# Designing a minibinder against the active-site face of thioredoxin

The target is thioredoxin from a bacterium, a small protein that reduces disulfide bonds in other proteins through a pair of cysteines in a Trp-Cys-Gly-Pro-Cys motif. The sequence used here may be one domain of a longer chain.

Target, thioredoxin: MAEQITDALFDAVVTKSTIPVLVDFWAPWCGPCRALGPTIDELAAEYEGRVRVVKMNVDENMATPAKFMVRSIPTIILFKNGEIVEQLSGAVPKETIAGILEAKALA

The site is the surface around that motif. W29 and C30 lie in a loop, with P28 just before them, and G31, P32 and R34 begin the helix that follows. Around them sit the loop residues V58 and D59, the stretch V70, R71, S72, I73 and P74, and G90, with M62 and P65 on a nearby helix. It is a mostly greasy patch with an exposed tryptophan at its center and a few charged residues, R34, D59 and R71, among the rest.

The binder is an 88-residue helical minibinder.

Starting binder: GEEEEEQPWSIEDAMEMLKLIKMAVKIQKKGKKASKKEKKKLKRKLKKFYKEMKKRGMGEDFKEAMKYLIEEYKLSPEITKIIKEALR

In silico complex, binder last:
């Protein structure tokens, strides 16, 4: 199950991570965000140890979405070495996300 | 099938949802001390936002989100009634 992170934890968990980090920006009342949730949890398990997969609830954490200019939810951002390498908006298919992880996180 | 995916929520709309729920929770916590002005403001803002969401084809998305928030925040029957009247 993907870990929930906060604005306060972002630097330690994401920016300073030694492996790539996939961040799901979401809100529990957001229908498409909930639809994406199971996909994110599956990826967290499948990529354990190779890609850290986490979620950030934008209702409770407003600074990080603003910092990275997140314009909509759900939004998924792949970080590598503290930098954005891919950003996806909407409830995209698992296959699309996995393809990006293979091509841009692990390659 | 393969029908249309649910539309993403703009961050501005997400922030407005948060503002409205915080207003509702605040009014509920005040109980008897909550002013008629505050309740009227909540209803007016809900009506306006719902109308805008309906114009963008997200009326049902908005209702679903409000249903979730009513349950999650355990909003009182009084506050729930204000919300339901605004979404009429």
């Amino acid at each position: 199950m993907a870990e929930q992170i906060t604005d306060a934890l972002f630097d330690a968990v994401v920016t300073k991570s030694t492996i790539p980090v996939l961040v799901d920006f979401w809100a529990p009342w957001c229908g498409p965000c909930r639809a994406l949730g199971p996909t994110i949890d599956e990826l967290a398990a499948e990529y354990e140890g190779r890609v850290r997969v986490v979620k950030m609830n934008v209702d409770e954490n407003m600074a990080t979405p603003a910092k990275f200019m997140v314009r909509s939810i759900p939004t998924i951002i792949l970080f590598k070495n503290g930098e954005i390498v891919e950003q996806l908006s909407g409830a995209v298919p698992k296959e699309t996300i996995a393809g990006i992880l293979e091509a841009k996180a692990l390659a | 099938g393969e029908e249309e995916e649910e539309q993403p929520w703009s961050i501005e709309d997400a922030m407005e949802m948060l503002k409205l729920i915080k207003m509702a929770v605040k009014i509920q916590k005040k109980g008897k001390k909550a002013s008629k002005k505050e309740k009227k403001k909540l209803k007016r803002k809900l009506k306006k936002f719902y109308k805008e969401m309906k114009k963008r084809g997200m009326g049902e998305d908005f209702k679903e989100a409000m249903k979730y928030l009513i349950e999650e925040y355990k909003l009182s029957p009084e506050i729930t009634k204000i919300i339901k009247e605004a979404l009429r």

Its contacts come from three places. In the N-terminal loop, W9 packs against the target's W29, C30 and I73, and its backbone hydrogen-bonds with the backbone of I73. On helix 1, I11 covers V58 and R71 and makes a backbone hydrogen bond with R71, A14 and M17 rest on W29, M15 meets M62, and L18 meets D59. On helix 3, A65, Y68 and L69 pack on W29, Y68 also reaches P28, and E64 forms a salt bridge with R34.

Each design below changes the best one so far, called the template, and takes its place only by scoring above it. Structures and outcomes alike are computed; no experiment has tested any of these effects.

## 1. E6D + I11Q

Two binder residues change: E6 in the N-terminal loop becomes aspartate, and I11 at the start of helix 1 becomes glutamine. The design scores far below the template, so the starting binder stays in place. E6 only grazes the target's P32, while I11 packs on V58 and R71 and holds R71 through its backbone. With both mutations, the model no longer places the binder reliably, so there are no new contacts to read. A polar glutamine is probably a poor partner for V58, though the pair of mutations leaves the blame unassigned.

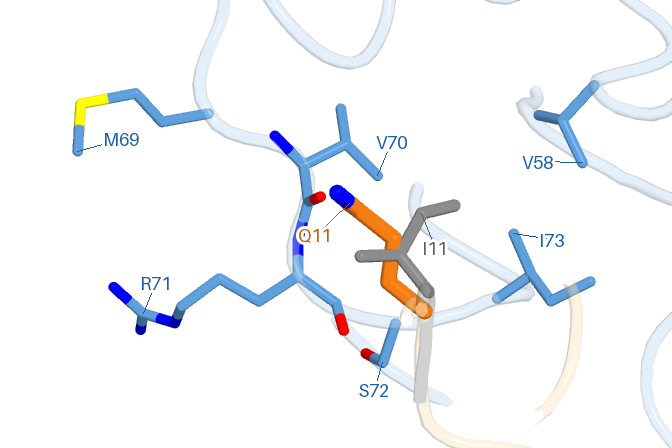
I11Q, with the old side chain in gray, the new one in orange and target residues V58, M69, V70, R71, S72 and I73 in blue, the variant laid onto the earlier design's pose. Here and below, any dashes link polar atoms that lie close in one sampled model; only those that persist from model to model count as bonds in the text.

## 2. A14D

This mutation puts an aspartate at position 14 of the binder's helix 1, and the design lands far below the template, which is kept. A14 is a small residue lying against the target's W29. Once it becomes aspartate, the predicted complex loses its definition and no contact can be trusted. The likely reason is the charge: an acidic group gains little from being pressed against a large aromatic side chain and gives up its water to get there.

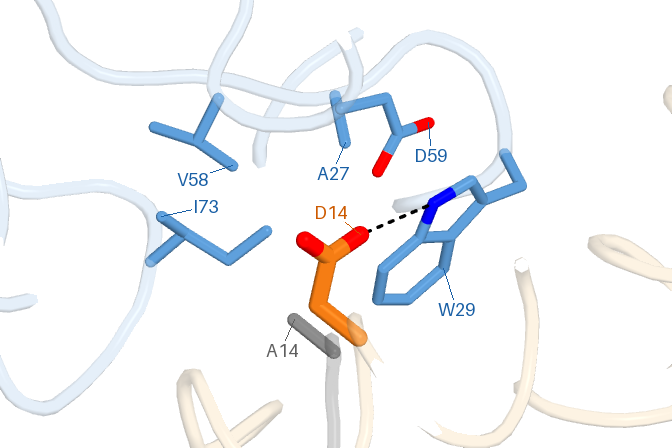
A14D, shown with target residues A27, W29, V58, D59 and I73.

## 3. A65L + Y68I

Both mutations fall on the binder's helix 3, where A65 becomes leucine and Y68 becomes isoleucine. Again the score is far below, and the template does not change. In the template both residues pack on the target's W29, and Y68 also covers P28. The variant has no dependable pose. The pair removes an aromatic ring at 68 and adds bulk at 65, and either could plausibly upset the fit around W29; this design cannot say which matters more.

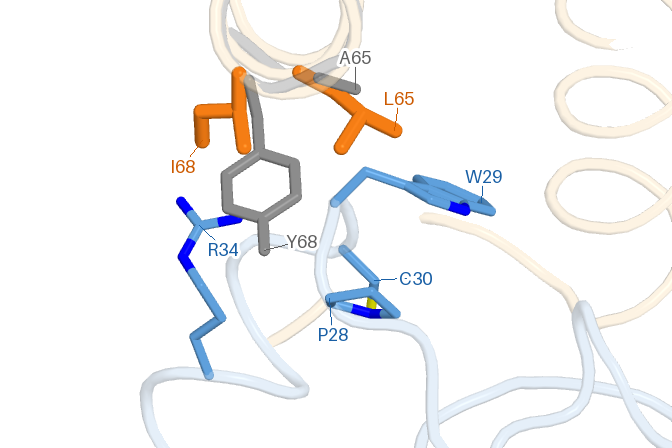
A65L and Y68I laid onto the earlier design's pose, with target residues P28, W29, C30 and R34.

## 4. E12Q + A65K

Here E12 on helix 1 becomes glutamine and A65 on helix 3 becomes lysine. The result is far below the template, which is retained. E12 has no lasting contact with the target, whereas A65 sits directly on W29. The model finds no reliable placement for the double mutant. Lysine is long and charged where alanine is small and neutral, so position 65 is the likelier source of trouble, but the two mutations are not separated.

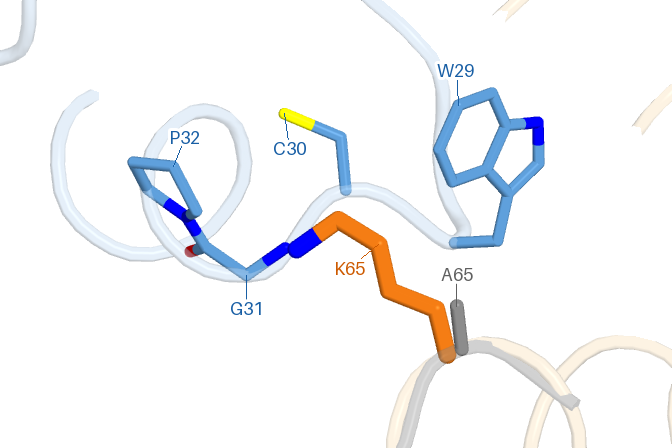
A65K laid onto the earlier design's pose, with target residues W29, C30, G31 and P32.

## 5. I11M

A single mutation swaps I11, at the start of the binder's helix 1, for methionine. It scores far above the template and becomes the new one. The isoleucine packs on the target's V58 and R71. The methionine keeps both, adds V70 and S72, and preserves the backbone hydrogen bond with R71. Methionine's longer, unbranched side chain probably lets it cover more of this loop while staying hydrophobic.

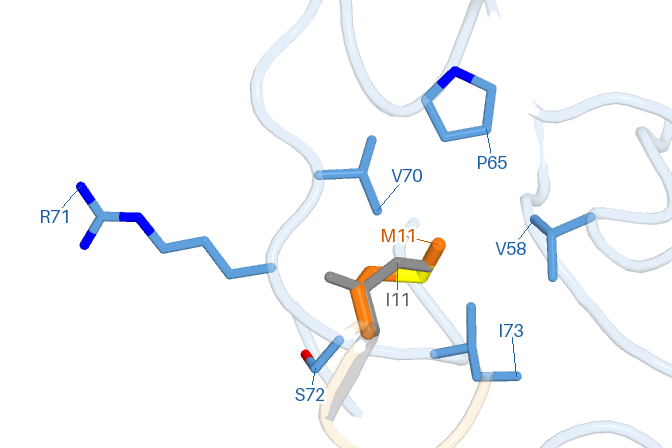
I11M, shown with target residues V58, P65, V70, R71, S72 and I73.

## 6. W9I + M17L

In this design W9 in the N-terminal loop becomes isoleucine, and M17 on helix 1 becomes leucine. It scores below the template, so neither mutation is carried forward. In the current template W9 packs on the target's W29, C30, P32 and I73. The isoleucine holds on to the first three and to the backbone hydrogen bond with I73, but its packing on I73 is gone. Position 17 rests on W29 before and after. The loss of tryptophan's large aromatic surface is a reasonable explanation, though M17L could also contribute.

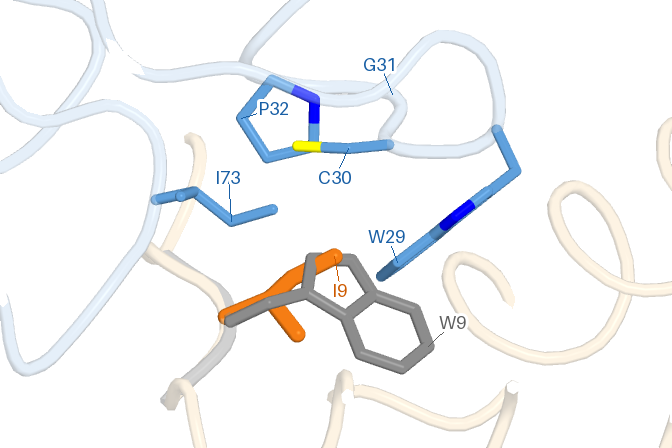
W9I, shown with target residues W29, C30, G31, P32 and I73.

## 7. P8Q + A14L

P8, in the binder's N-terminal loop, becomes glutamine, and A14 on helix 1 becomes leucine. The score falls far below the template, which remains. Locally, the mutations seem to add contacts. Q8 hydrogen-bonds to the target's S72 and packs on S72, S89 and G90, where P8 made only slight contact, and L14 reaches V58 and M62 as well as W29. Elsewhere, E6 and W9 both lose P32, and M11 loses V58. The larger leucine may be crowding M11 off V58, but the glutamine could share the blame.

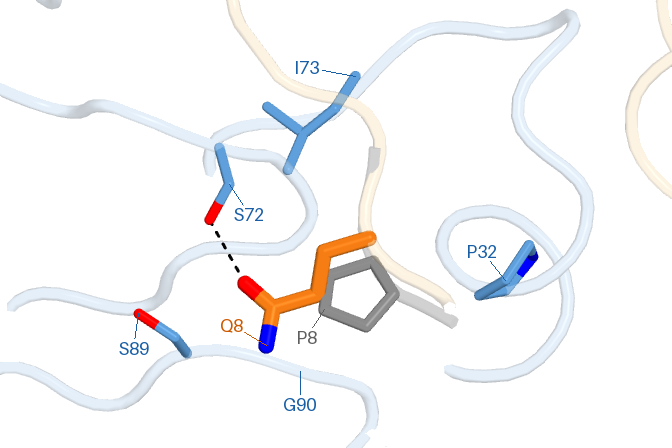
P8Q, shown with target residues P32, S72, I73, S89 and G90.

## 8. M11N + A14L

Both mutations are on helix 1 of the binder: M11 becomes asparagine and A14 becomes leucine. The design scores far below the template and is dropped. M11 had been covering the target's V58, V70, R71 and S72, and A14 had been resting on W29. With the two replaced, the model loses confidence in how the proteins meet. Asparagine is shorter and polar, a likely mismatch for V58 and V70, although the leucine at 14 may hurt as well.

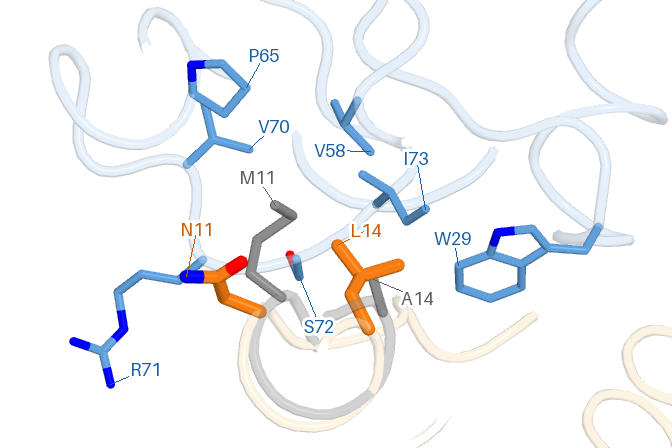
M11N and A14L, shown with target residues W29, V58, P65, V70, R71, S72 and I73.

## 9. W9M

Only W9 changes, to methionine. The design scores far below the template, which stays. W9 contacts the target's W29, C30, P32 and I73 from the N-terminal loop, and its backbone pairs with I73. With methionine there, no trustworthy binding pose remains. Because nothing else is altered, the effect belongs to this position. Methionine is hydrophobic too, so what is missed is probably the size and aromatic character of tryptophan.

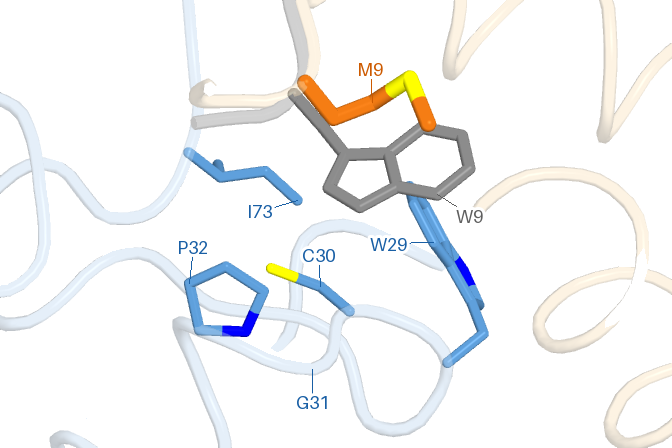
W9M, shown with target residues W29, C30, G31, P32 and I73.

## 10. M17F

M17 on the binder's helix 1 becomes phenylalanine, and the score comes out level with the template, so methionine is kept. Both side chains pack on the target's W29, and no other contact is seen to change. Each is large and hydrophobic, which may be all this position needs.

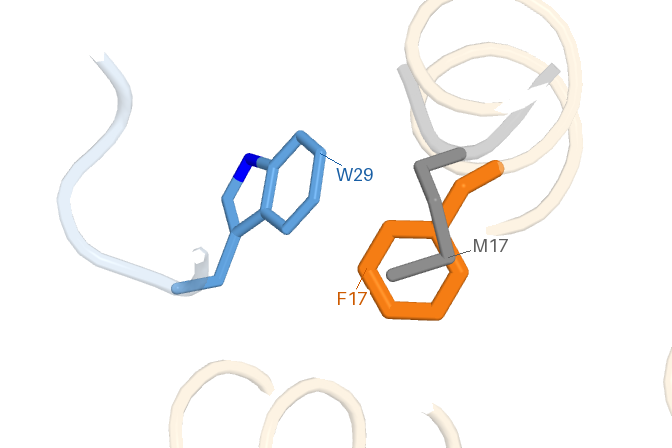
M17F, shown with target residue W29.

## 11. E5L + A65S

E5 in the N-terminal loop becomes leucine, and A65 on helix 3 becomes serine. This design scores above the template and replaces it. Position 5 has no steady contact with the target in either version. At 65, the serine still packs on W29 and its side chain now hydrogen-bonds to that residue's backbone. Serine is nearly as small as alanine, so it can plausibly add a polar contact without crowding. That makes it the more visible candidate for the gain, but E5L was never tested apart from it.

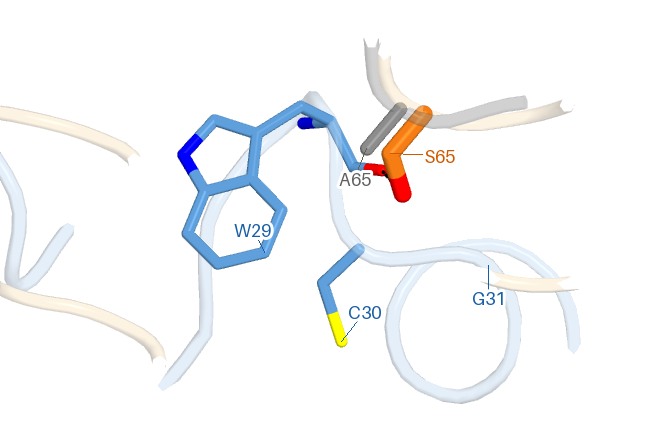
A65S, shown with target residues W29, C30 and G31.

## 12. A14M

On helix 1 of the binder, A14 becomes methionine. The design scores far below the template, and alanine stays. The new side chain keeps the target's W29 and adds V58. Meanwhile M11 loses V70 and S72, and L18 loses D59. The extra size at 14 probably shifts its neighbors out of place, costing more than the V58 contact returns.

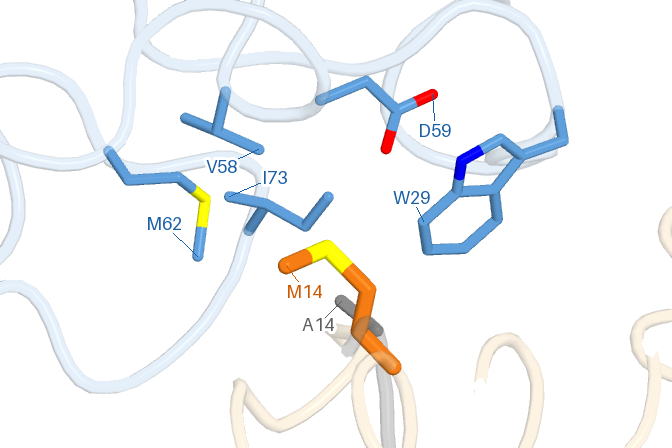
A14M, shown with target residues W29, V58, D59, M62 and I73.

## 13. Q7N

Q7, in the binder's N-terminal loop, becomes asparagine. The outcome is below the template, which is left as it was. Glutamine and the shorter asparagine both make only marginal contact with the target's P32. The changes appear further off: E64 regains its salt bridge with R34, absent from the template's current pose, while W9 loses P32 and M11 loses S72. Those losses are consistent with the lower score, but the contacts do not show how position 7 would cause them.

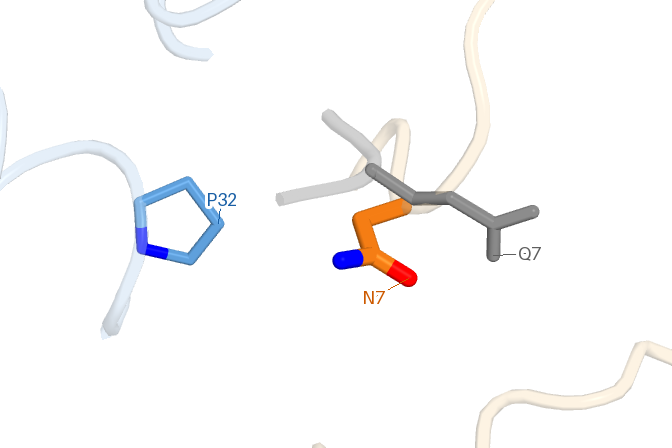
Q7N, shown with target residue P32.

## 14. W9M + M17A

W9 again becomes methionine, this time with M17 on helix 1 changed to alanine. The score is far below the template, and both mutations are discarded. W9 had spanned the target's W29, C30, P32 and I73, and M17 had packed on W29; the variant gives no dependable pose. W9M was already this damaging alone in an earlier template, so loss of the tryptophan is a sufficient explanation. Whether the smaller alanine adds harm remains open.

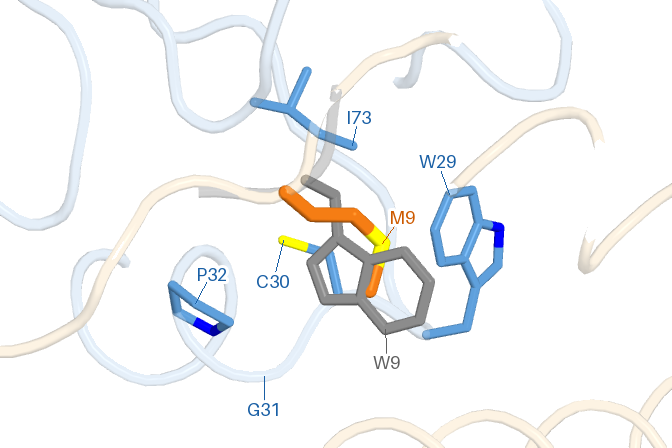
W9M, shown with target residues W29, C30, G31, P32 and I73.

## 15. Q7R + I79V

Q7 in the N-terminal loop becomes arginine, and I79 on helix 4 becomes valine. The design scores above the template and takes over from it. R7 still does no more than brush the target's P32, and position 79 has no steady contact before or after. The salt bridge between E64 and the target's R34 returns, but it also returned with Q7N, which scored below, so it cannot explain the gain alone. The contacts leave the cause unsettled, and the two mutations are not separated.

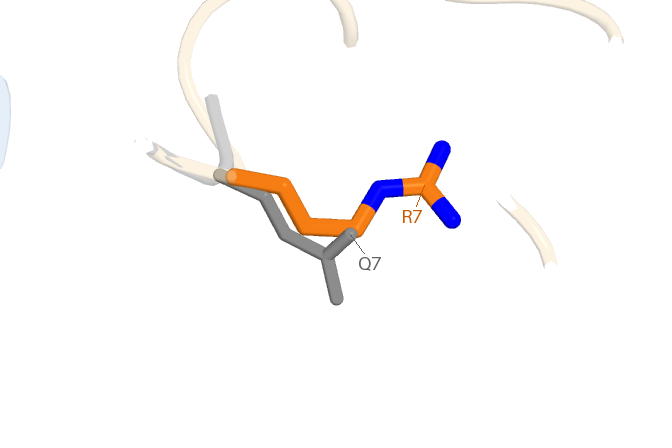
Q7R, with no target residue close enough to be drawn.

## 16. E2Q

E2, near the very start of the binder's N-terminal loop, becomes glutamine. The score is about the same as the template's, and glutamate is retained. Neither residue has a steady contact with the target, so removing this one negative charge appears to matter little.

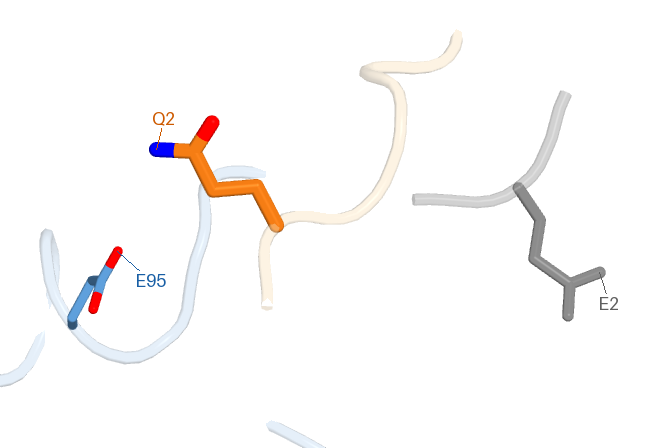
E2Q, with the old binder laid onto the new pose and target residue E95 drawn.

## The best design

The best design is the one that carries I11M, E5L + A65S and Q7R + I79V. It scores far above the starting binder, and its interface is predicted with confidence.

Best binder: GEEELERPWSMEDAMEMLKLIKMAVKIQKKGKKASKKEKKKLKRKLKKFYKEMKKRGMGEDFKESMKYLIEEYKLSPEVTKIIKEALR

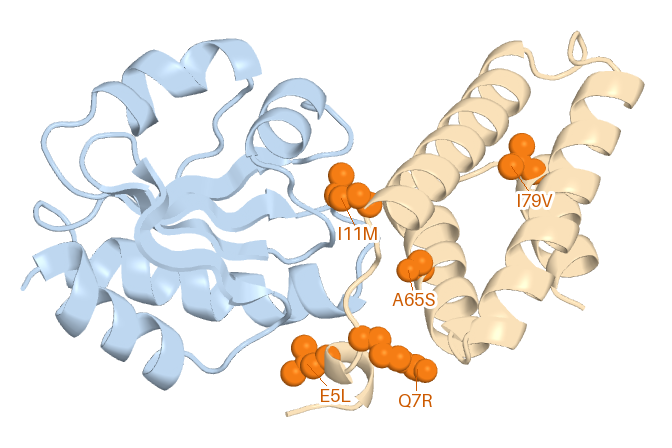
The whole final complex, with the target in pale blue, the binder in pale orange and the side chains that differ from the start as orange spheres.

## What this target wants from a binder

The predictions favor a binder built around the target's W29. In the best design, A14, M17 and I21 on helix 1 and S65, Y68 and L69 on helix 3 all pack on it, and W9 joins them from the N-terminal loop.

Position 9 calls for a large aromatic side chain. Tryptophan covers W29, C30 and P32 while its backbone pairs with I73, and every replacement scores lower, including methionine on its own. Position 11 favors a long, flexible hydrophobic residue: methionine, tested alone, outscores isoleucine by a wide margin and spreads over V58, V70, R71 and S72. The polar replacements there did badly, though always alongside another mutation.

Position 14 should stay small and uncharged. Aspartate and methionine each fail alone, and leucine fails in both of its pairings. Position 65 also seems to want a small residue, with serine attractive because it can hydrogen-bond to the backbone of W29; leucine and lysine did poorly there, but all three came with partners. Position 17 is more forgiving, since methionine and phenylalanine score alike. Y68 looks worth keeping for its contacts with P28, W29 and R34, although its only replacement was tested together with A65L. E64 is well placed to pair with R34, but that salt bridge does not by itself predict a better score.

What to avoid is charge or extra bulk against W29, and polar side chains facing V58 and V70. New contacts are no guarantee either: larger residues at 14 gained some while neighboring ones disappeared. Away from the core, arginine at 7 and valine at 79 came with an improvement that the contacts do not explain, so they are better treated as leads than as rules.